The nanobody covers one face of a helix and the start of the following strand on its target, a 4a-hydroxytetrahydrobiopterin dehydratase from Burkholderiales. All structures and binding effects here are model predictions, so experiments might show something different.

Target sequence: MNAPHTSCDQHARVPVLDITAIATHLNRVPQWKIEDERLTRSFHFSTAAEAAVFVNRVAAMAESCNHHPRVDWWKRDVTLELYTHKSNGLTVRDFEFAETCDPLSEAIA

Starting nanobody, numbered sequentially along the chain: DVQLVESGGGLVQPGGSLRLSCAASESTLSGYIMAWYRQGPGEQRELVAVITITENPLYADSVKGRFTISRDNAKNMVYLLMSNLRPEDTAVYYCNRLKGEPWGQGTQVTVSS

A model of the two together, with the target as the first chain:
């Protein structure tokens, strides 16, 4: 059963999170970290074909949500970096995107 | 009762360094997001630095690049390394769980020539 991810495409503007809120949200995505003020995670797949499937699903979700991570794909590794450029900071949209990416990667394995 | 004890404060010249320590007497800190706060004269207590359960640090803009928060779960300790100290860093420093209570006595940091 697949839940739609339309909730991530609801509002035009969200505020920049303060560090208390960021720390709280990081607990819900323990495999993600903050590097250079970006919410970042690297994913490793058994094959490059599986990595390509993941990149496609991330791209489709990015278009649906109008929220686009930086995607760095090399062989079987994909690194995502999330940031809300319009707000000039991290927002709940970045964390919601991250939360959705985790099960997408698990479904491919 | 959980008691957090801050130490390592003192008088230091501008540009100097101090290392603050935070210890808990009756509970393990490793399961909590830990933070350092400070309160200057006549000011509200403000958040300075946070360290997550997975040791990911976050800093207020005013101290970024100068302060380093860390934790040693084996020793049940949290630290704040303060470098390139400025007079405006003068405050009582407290550690706590993020949004936690109660507060300890804190440790005074005074940056003065």
């Amino acid at each position: 059963m697949n839940a739609p991810h339309t909730s991530c495409d609801q509002h035009a503007r969200v505020p920049v999170l303060d560090i208390t809120a960021i720390a709280t949200h990081l607990n819900r995505v323990p495999q993600w970290k903050i590097e250079d003020e970006r919410l970042t995670r690297s994913f490793h797949f058994s094959t490059a074909a599986e990595a390509a499937v993941f990149v496609n699903r991330v791209a489709a979700m990015a278009e649906s949500c109008n929220h686009h991570p930086r995607v760095d794909w090399w062989k079987r590794d994909v690194t995502l970096e999330l940031y809300t450029h319009k707000s000039n900071g991290l927002t709940v949209r970045d964390f919601e995107f991250a939360e959705t990416c985790d099960p997408l990667s698990e479904a491919i394995a | 009762d959980v008691q957090l004890v801050e130490s390592g404060g003192g008088l230091v010249q501008p540009g100097g360094s101090l290392r603050l320590s935070c210890a808990a007497s009756e509970s393990t800190l490793s399961g909590y997001i830990m933070a350092w706060y400070r309160q200057g004269p006549g000011e509200q207590r403000e958040l300075v630095a946070v360290i997550t359960i997975t040791e990911n640090p976050l800093y207020a803009d005013s101290v970024k690049g100068r302060f380093t928060i860390s934790r040693d779960n084996a020793k049940n300790m949290v630290y704040l390394l303060m470098s390139n100290l400025r007079p405006e860093d003068t405050a009582v420093y407290y550690c706590n769980r993020l949004k936690g209570e109660p507060w300890g006595q804190g440790t005074q940091v005074t940056v003065s020539s």

At the start, the binder's Leu58 in CDR2 rests against target Ile19, Ile22, Ala23 and Ile34, with framework Leu47 also on Ile19. Binder Ile33 in CDR1 meets target Ala23 and Asn27, binder Asn56 lies against target Lys33, and CDR3 residues Leu98 and Lys99 cover target Thr20. Every edit is to the nanobody and is made on the incumbent, the best design so far.

## Design 1

V50R + L58M scores below the starting design. Binder Val50 only grazes target Ala23, while Leu58 fills a hydrophobic patch, and the variant has no reliable pose. A long, charged arginine may suit this nonpolar surface poorly, but either edit could be responsible.

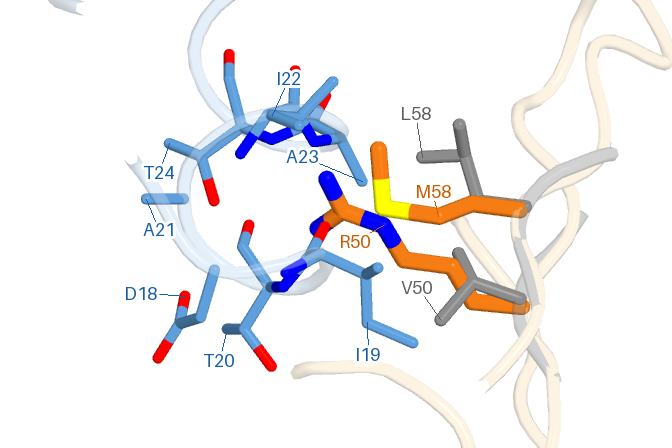
V50R + L58M laid onto the earlier pose near target Ile19, Ile22 and Ala23, with old side chains gray, new ones orange and target residues blue. Only one of the repeated predictions is pictured each time, with dashes for its possible hydrogen bonds; some don't hold up in repeat predictions, and the text doesn't count them.

## Design 2

With V50M + T52I, predicted binding is reduced. The original CDR2 residues both brush target Ala23, and Thr52 also brushes Leu26. Both replacements are hydrophobic and larger, so crowding is possible, but the pose is too uncertain to blame either.

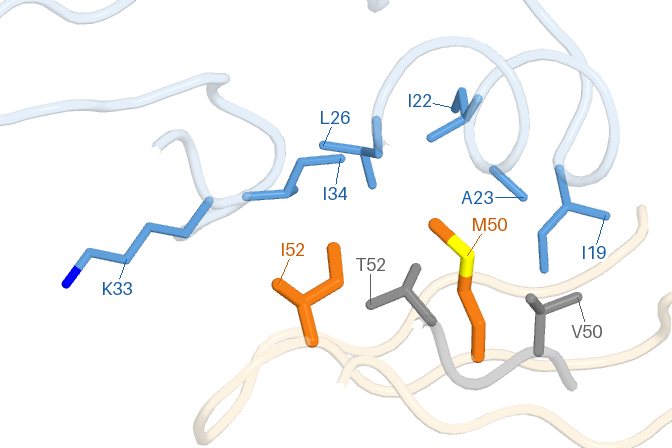
V50M + T52I near target Ala23 and Leu26.

## Design 3

L58F + Y59W is predicted to destabilize the complex. Phenylalanine replaces the well-packed leucine, and tryptophan replaces a tyrosine that hardly reaches target Ile19. No dependable pose emerges with the two bulkier rings.

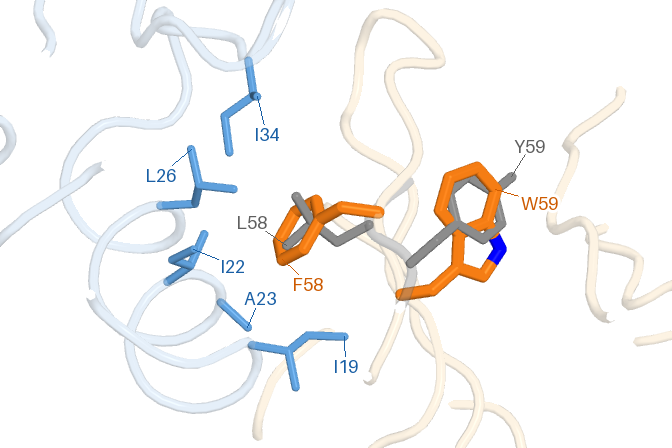
L58F + Y59W near target Ile19, Ile22 and Ile34.

## Design 4

L58F alone also scores below the starting design, again without a trustworthy pose. This edit is therefore harmful by itself. The patch formed by target Ile19, Ile22, Ala23 and Ile34 probably fits a branched aliphatic side chain better than a flat ring.

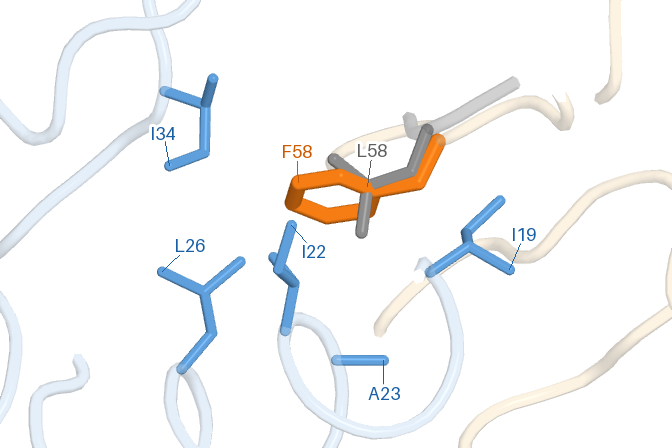
L58F among target Ile19, Ile22, Ala23 and Ile34.

## Design 5

N56Q is predicted to stabilize the complex and becomes the incumbent. Binder Asn56 packs only against target Lys33. Glutamine keeps that contact, adds Ile34 and hydrogen bonds to the Ile34 backbone. Its extra methylene apparently brings the amide within reach of the strand.

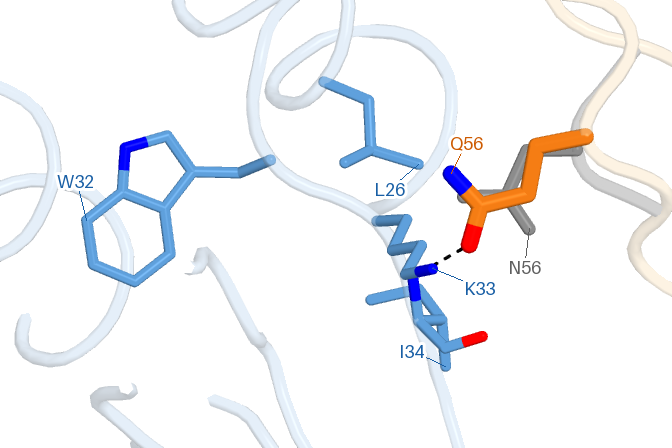
N56Q beside target Trp32, Lys33 and Ile34.

## Design 6

Q56V + Y59K scores far below the incumbent and has no credible pose. Valine's side chain cannot make glutamine's hydrogen bond to target Ile34, a likely cost. The charge introduced where binder Tyr59 grazes target Ile19 may also contribute.

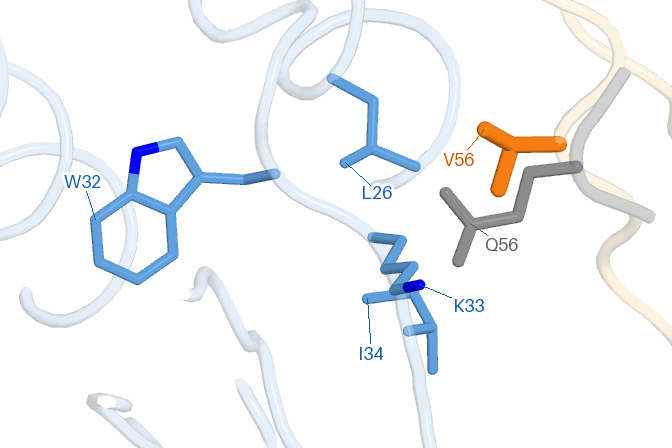
Q56V beside target Lys33 and Ile34.

## Design 7

Y59F leaves predicted binding essentially unchanged and is not kept. Either ring makes only glancing contact with target Ile19, so the tyrosine hydroxyl seems dispensable.

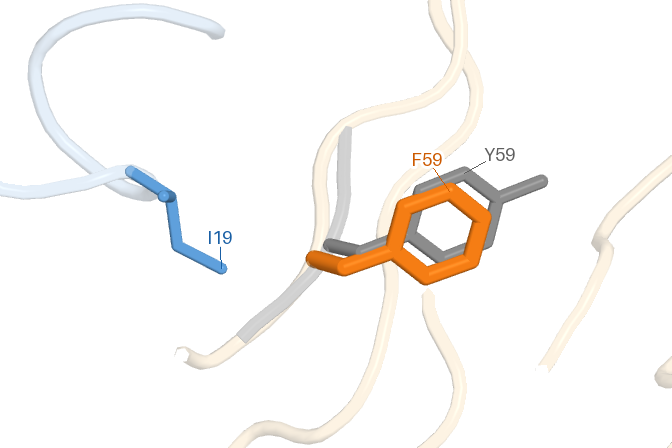
Y59F near target Ile19.

## Design 8

With I53E + K99E the modelled interface improves, and both edits are carried forward. Binder Lys99 only skims target Thr20 in the incumbent, whereas Glu99 packs against it. Position 53 stays in light contact with target Asn27. The closer fit at Thr20 may help, as may the more negative charge, but the edits are not separated.

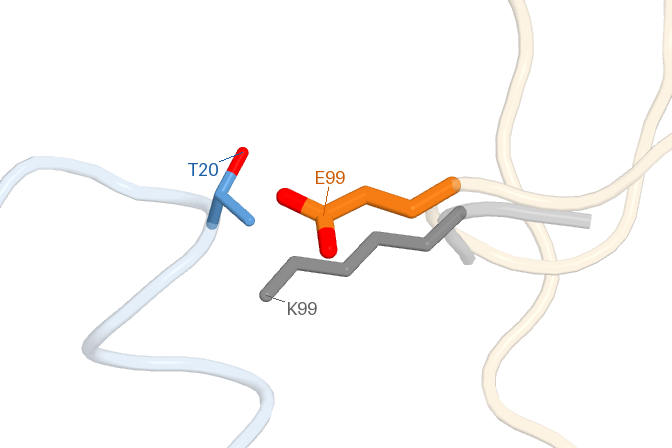
K99E beside target Thr20.

## Design 9

L58Y + E99Y is predicted to destabilize the complex severely. Tyrosines replace the leucine on the target's hydrophobic patch and the glutamate on target Thr20, and no convincing pose remains. This agrees with L58F in suggesting that rings fit poorly at 58, though E99Y may add to the loss.

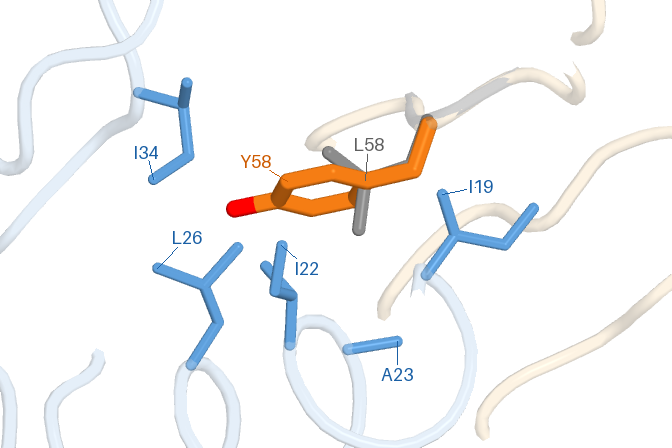
L58Y laid onto the earlier pose near target Ile19, Ile22, Ala23 and Ile34.

## Design 10

T54A + E55G improves predicted binding and gives a new incumbent. Binder Ala54 brushes target Asn27 as well as Pro30, which threonine already grazes, and position 55 has no steady contact before or after. Meanwhile, the backbone of binder Glu53 gains a hydrogen bond to Asn27. Smaller residues, including a flexible glycine, may let CDR2 settle against the helix.

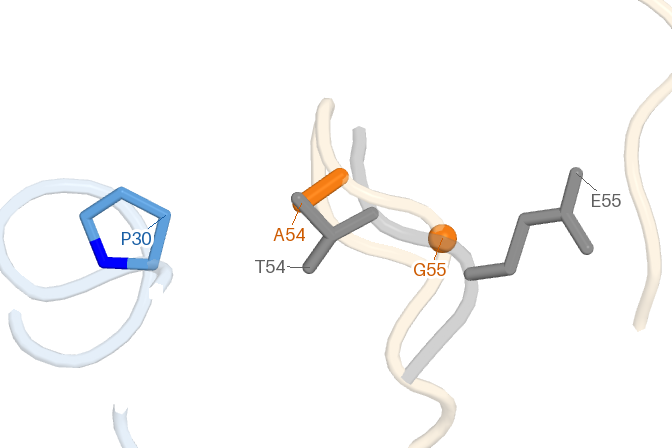
T54A + E55G near target Pro30.

## Design 11

L29I + E53S scores about level with the incumbent, which stays. Binder position 29 in CDR1 makes no lasting target contact with either residue. Ser53 keeps the backbone hydrogen bond to target Asn27 and adds one from its side chain, without a net benefit.

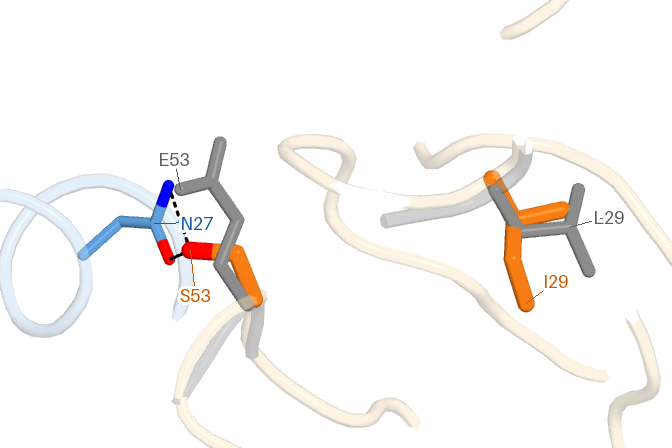
L29I + E53S, with target Asn27.

## Design 12

The modelled interface deteriorates with E53T + E99H. Binder Thr53 keeps the backbone bond to target Asn27 and adds packing and a side-chain hydrogen bond, but His99 has only a faint contact with target Thr20. Elsewhere, binder Leu47 and Thr52 gain packing on target Thr20 and Ala23 respectively, while binder Val50 loses target Ile19. Losing Glu99 is a plausible cause, though not an isolated one.

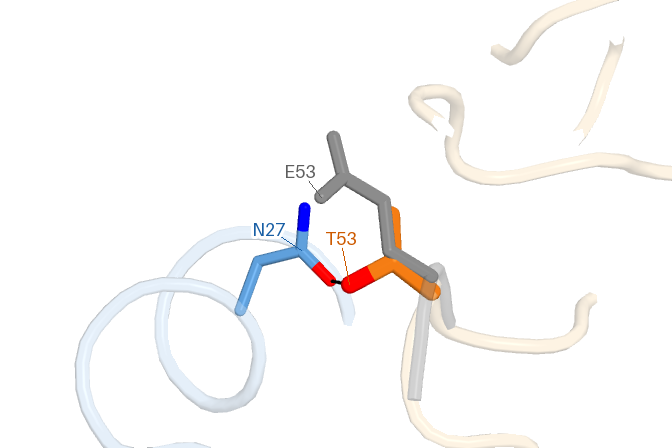
E53T beside target Asn27.

## Design 13

E53Q + E99L sharply reduces predicted binding. Binder Leu99 still packs against target Thr20, now joined by Leu47. However, position 53 loses its backbone bond to target Asn27, and binder Gln56 loses a bond that it makes in the incumbent to the target Trp32 backbone. Those losses may explain the drop, and this design also removes both glutamates' charges.

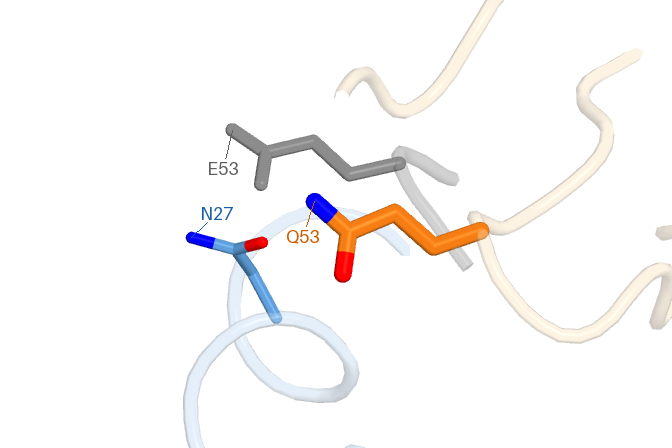
E53Q beside target Asn27.

## Design 14

P57A makes no real difference to predicted binding and is not adopted. Although it sits between binder Gln56 and Leu58, neither proline nor alanine consistently touches the target, and proline's rigidity appears unnecessary.

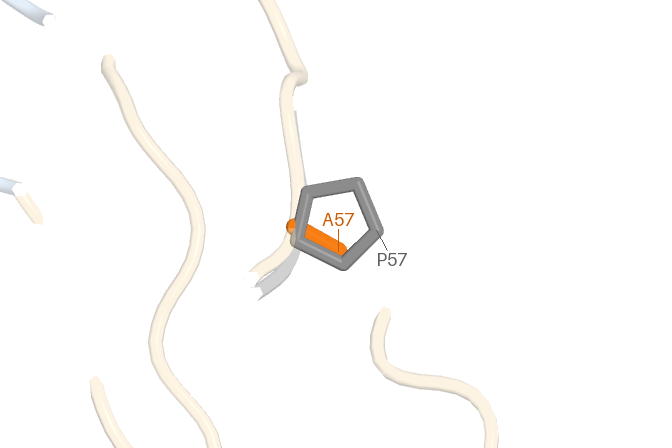
P57A, with no target residue close enough to draw.

## Design 15

S30E + T52I scores above the incumbent and replaces it. Binder Thr52 packs against target Leu26 alone, whereas isoleucine spans Ala23, Leu26 and Asn27, although binder Val50 loses its packing on target Ile19. Position 30 stays clear of the target, so the broader hydrophobic contact is the likelier source of the gain. T52I also appears in design 2, so the loss there may reflect V50M or the earlier CDR2 sequence.

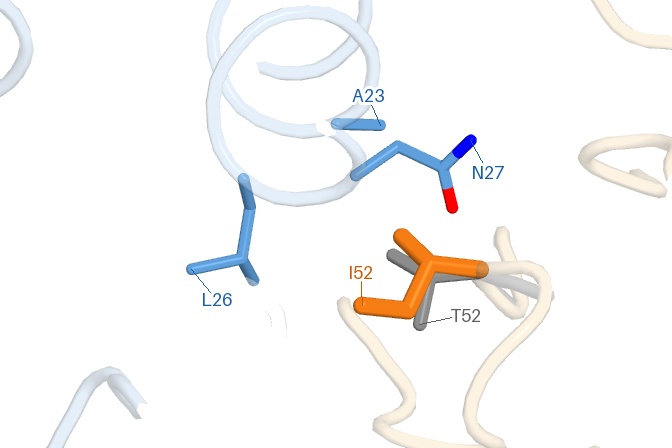
T52I against target Ala23, Leu26 and Asn27.

## Design 16

With I52Y + Q56L the modelled interface deteriorates badly, and the pose becomes unreliable. Tyrosine may be too large for the space that isoleucine fills on the helix. Leucine cannot reproduce glutamine's hydrogen bonds to the target Trp32 and Ile34 backbone, and binder Gln56 also packs against target Leu26 and Lys33. Either edit could account for the loss.

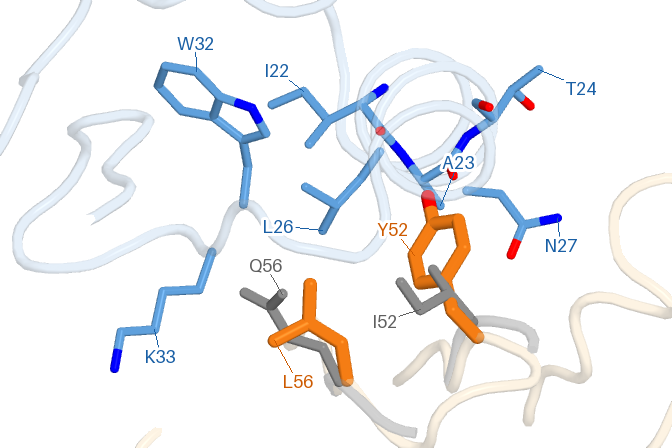
I52Y + Q56L laid onto the earlier pose near target Ala23, Leu26, Asn27, Trp32 and Lys33.

## Design 17

I52T + E53A scores below the incumbent. Binder Thr52 retreats to target Leu26 alone, and Ala53 keeps the backbone bond to target Asn27 but loses glutamate's packing there. Both edits shrink the contact with the helix, which probably explains the result.

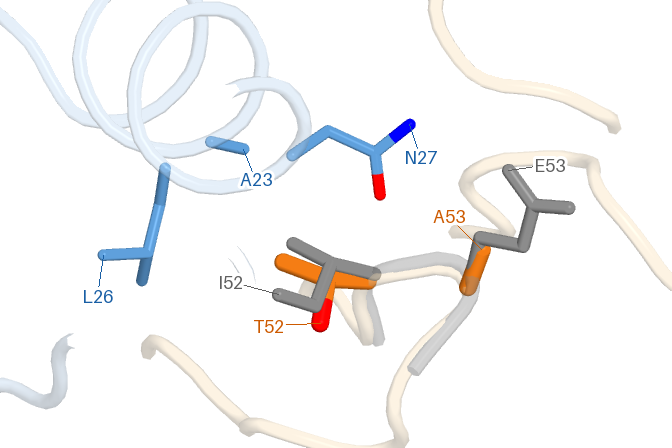
I52T + E53A near target Ala23, Leu26 and Asn27.

## Design 18

A54D is predicted to destabilize the complex. Alanine and aspartate both merely graze target Pro30, so the contacts do not explain the loss. A carboxylate beside binder Glu53 could be unfavorable.

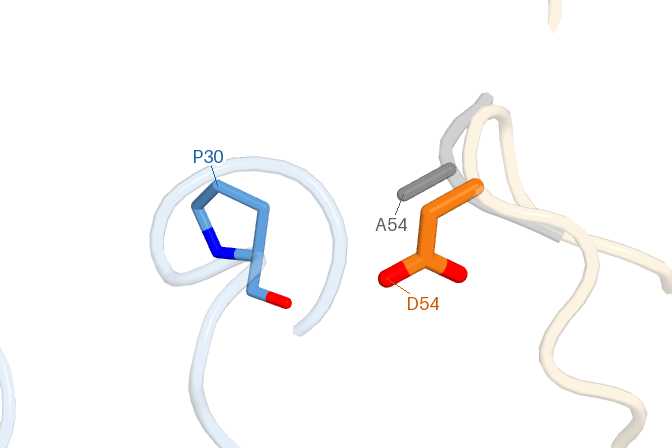
A54D near target Pro30.

## What this target wants

The best design overall is design 15, which carries S30E + T52I + I53E + T54A + E55G + N56Q + K99E. It scores far above the start and has a confidently predicted interface.

Final nanobody: DVQLVESGGGLVQPGGSLRLSCAASESTLEGYIMAWYRQGPGEQRELVAVIIEAGQPLYADSVKGRFTISRDNAKNMVYLLMSNLRPEDTAVYYCNRLEGEPWGQGTQVTVSS

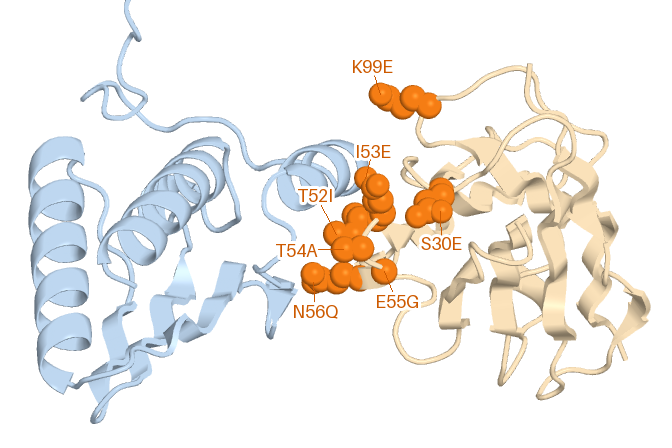
The final complex, with the target pale blue, the binder pale orange and side chains that differ from the start as orange spheres.

The predictions favor branched aliphatic side chains along the target helix. Binder Leu58 covers target Ile19, Ile22, Ala23 and Leu26, and binder Ile52 covers target Ala23, Leu26 and Asn27. The binder's Ile33, Leu47, Val50 and Leu98 complete this surface, and of these only Val50 is ever edited.

Around that core, the models favor glutamine at 56, long enough to hydrogen bond to the backbone of target Trp32 and Ile34. They also favor a CDR2 loop that presents the backbone of residue 53 to target Asn27, as seen with Ala54 and Gly55. Glutamate or serine serves at 53, and glutamate is the best-supported choice at 99, against target Thr20, though it is never tested alone.

The clearest things to avoid are an aromatic ring at 58 and aspartate at 54. Larger residues at 50, tyrosine at 52, nonpolar residues at 56 and replacements for Glu99 also accompany reduced predicted binding, but only in paired edits. Alanine at 57 and phenylalanine at 59 are tolerated without a predicted gain.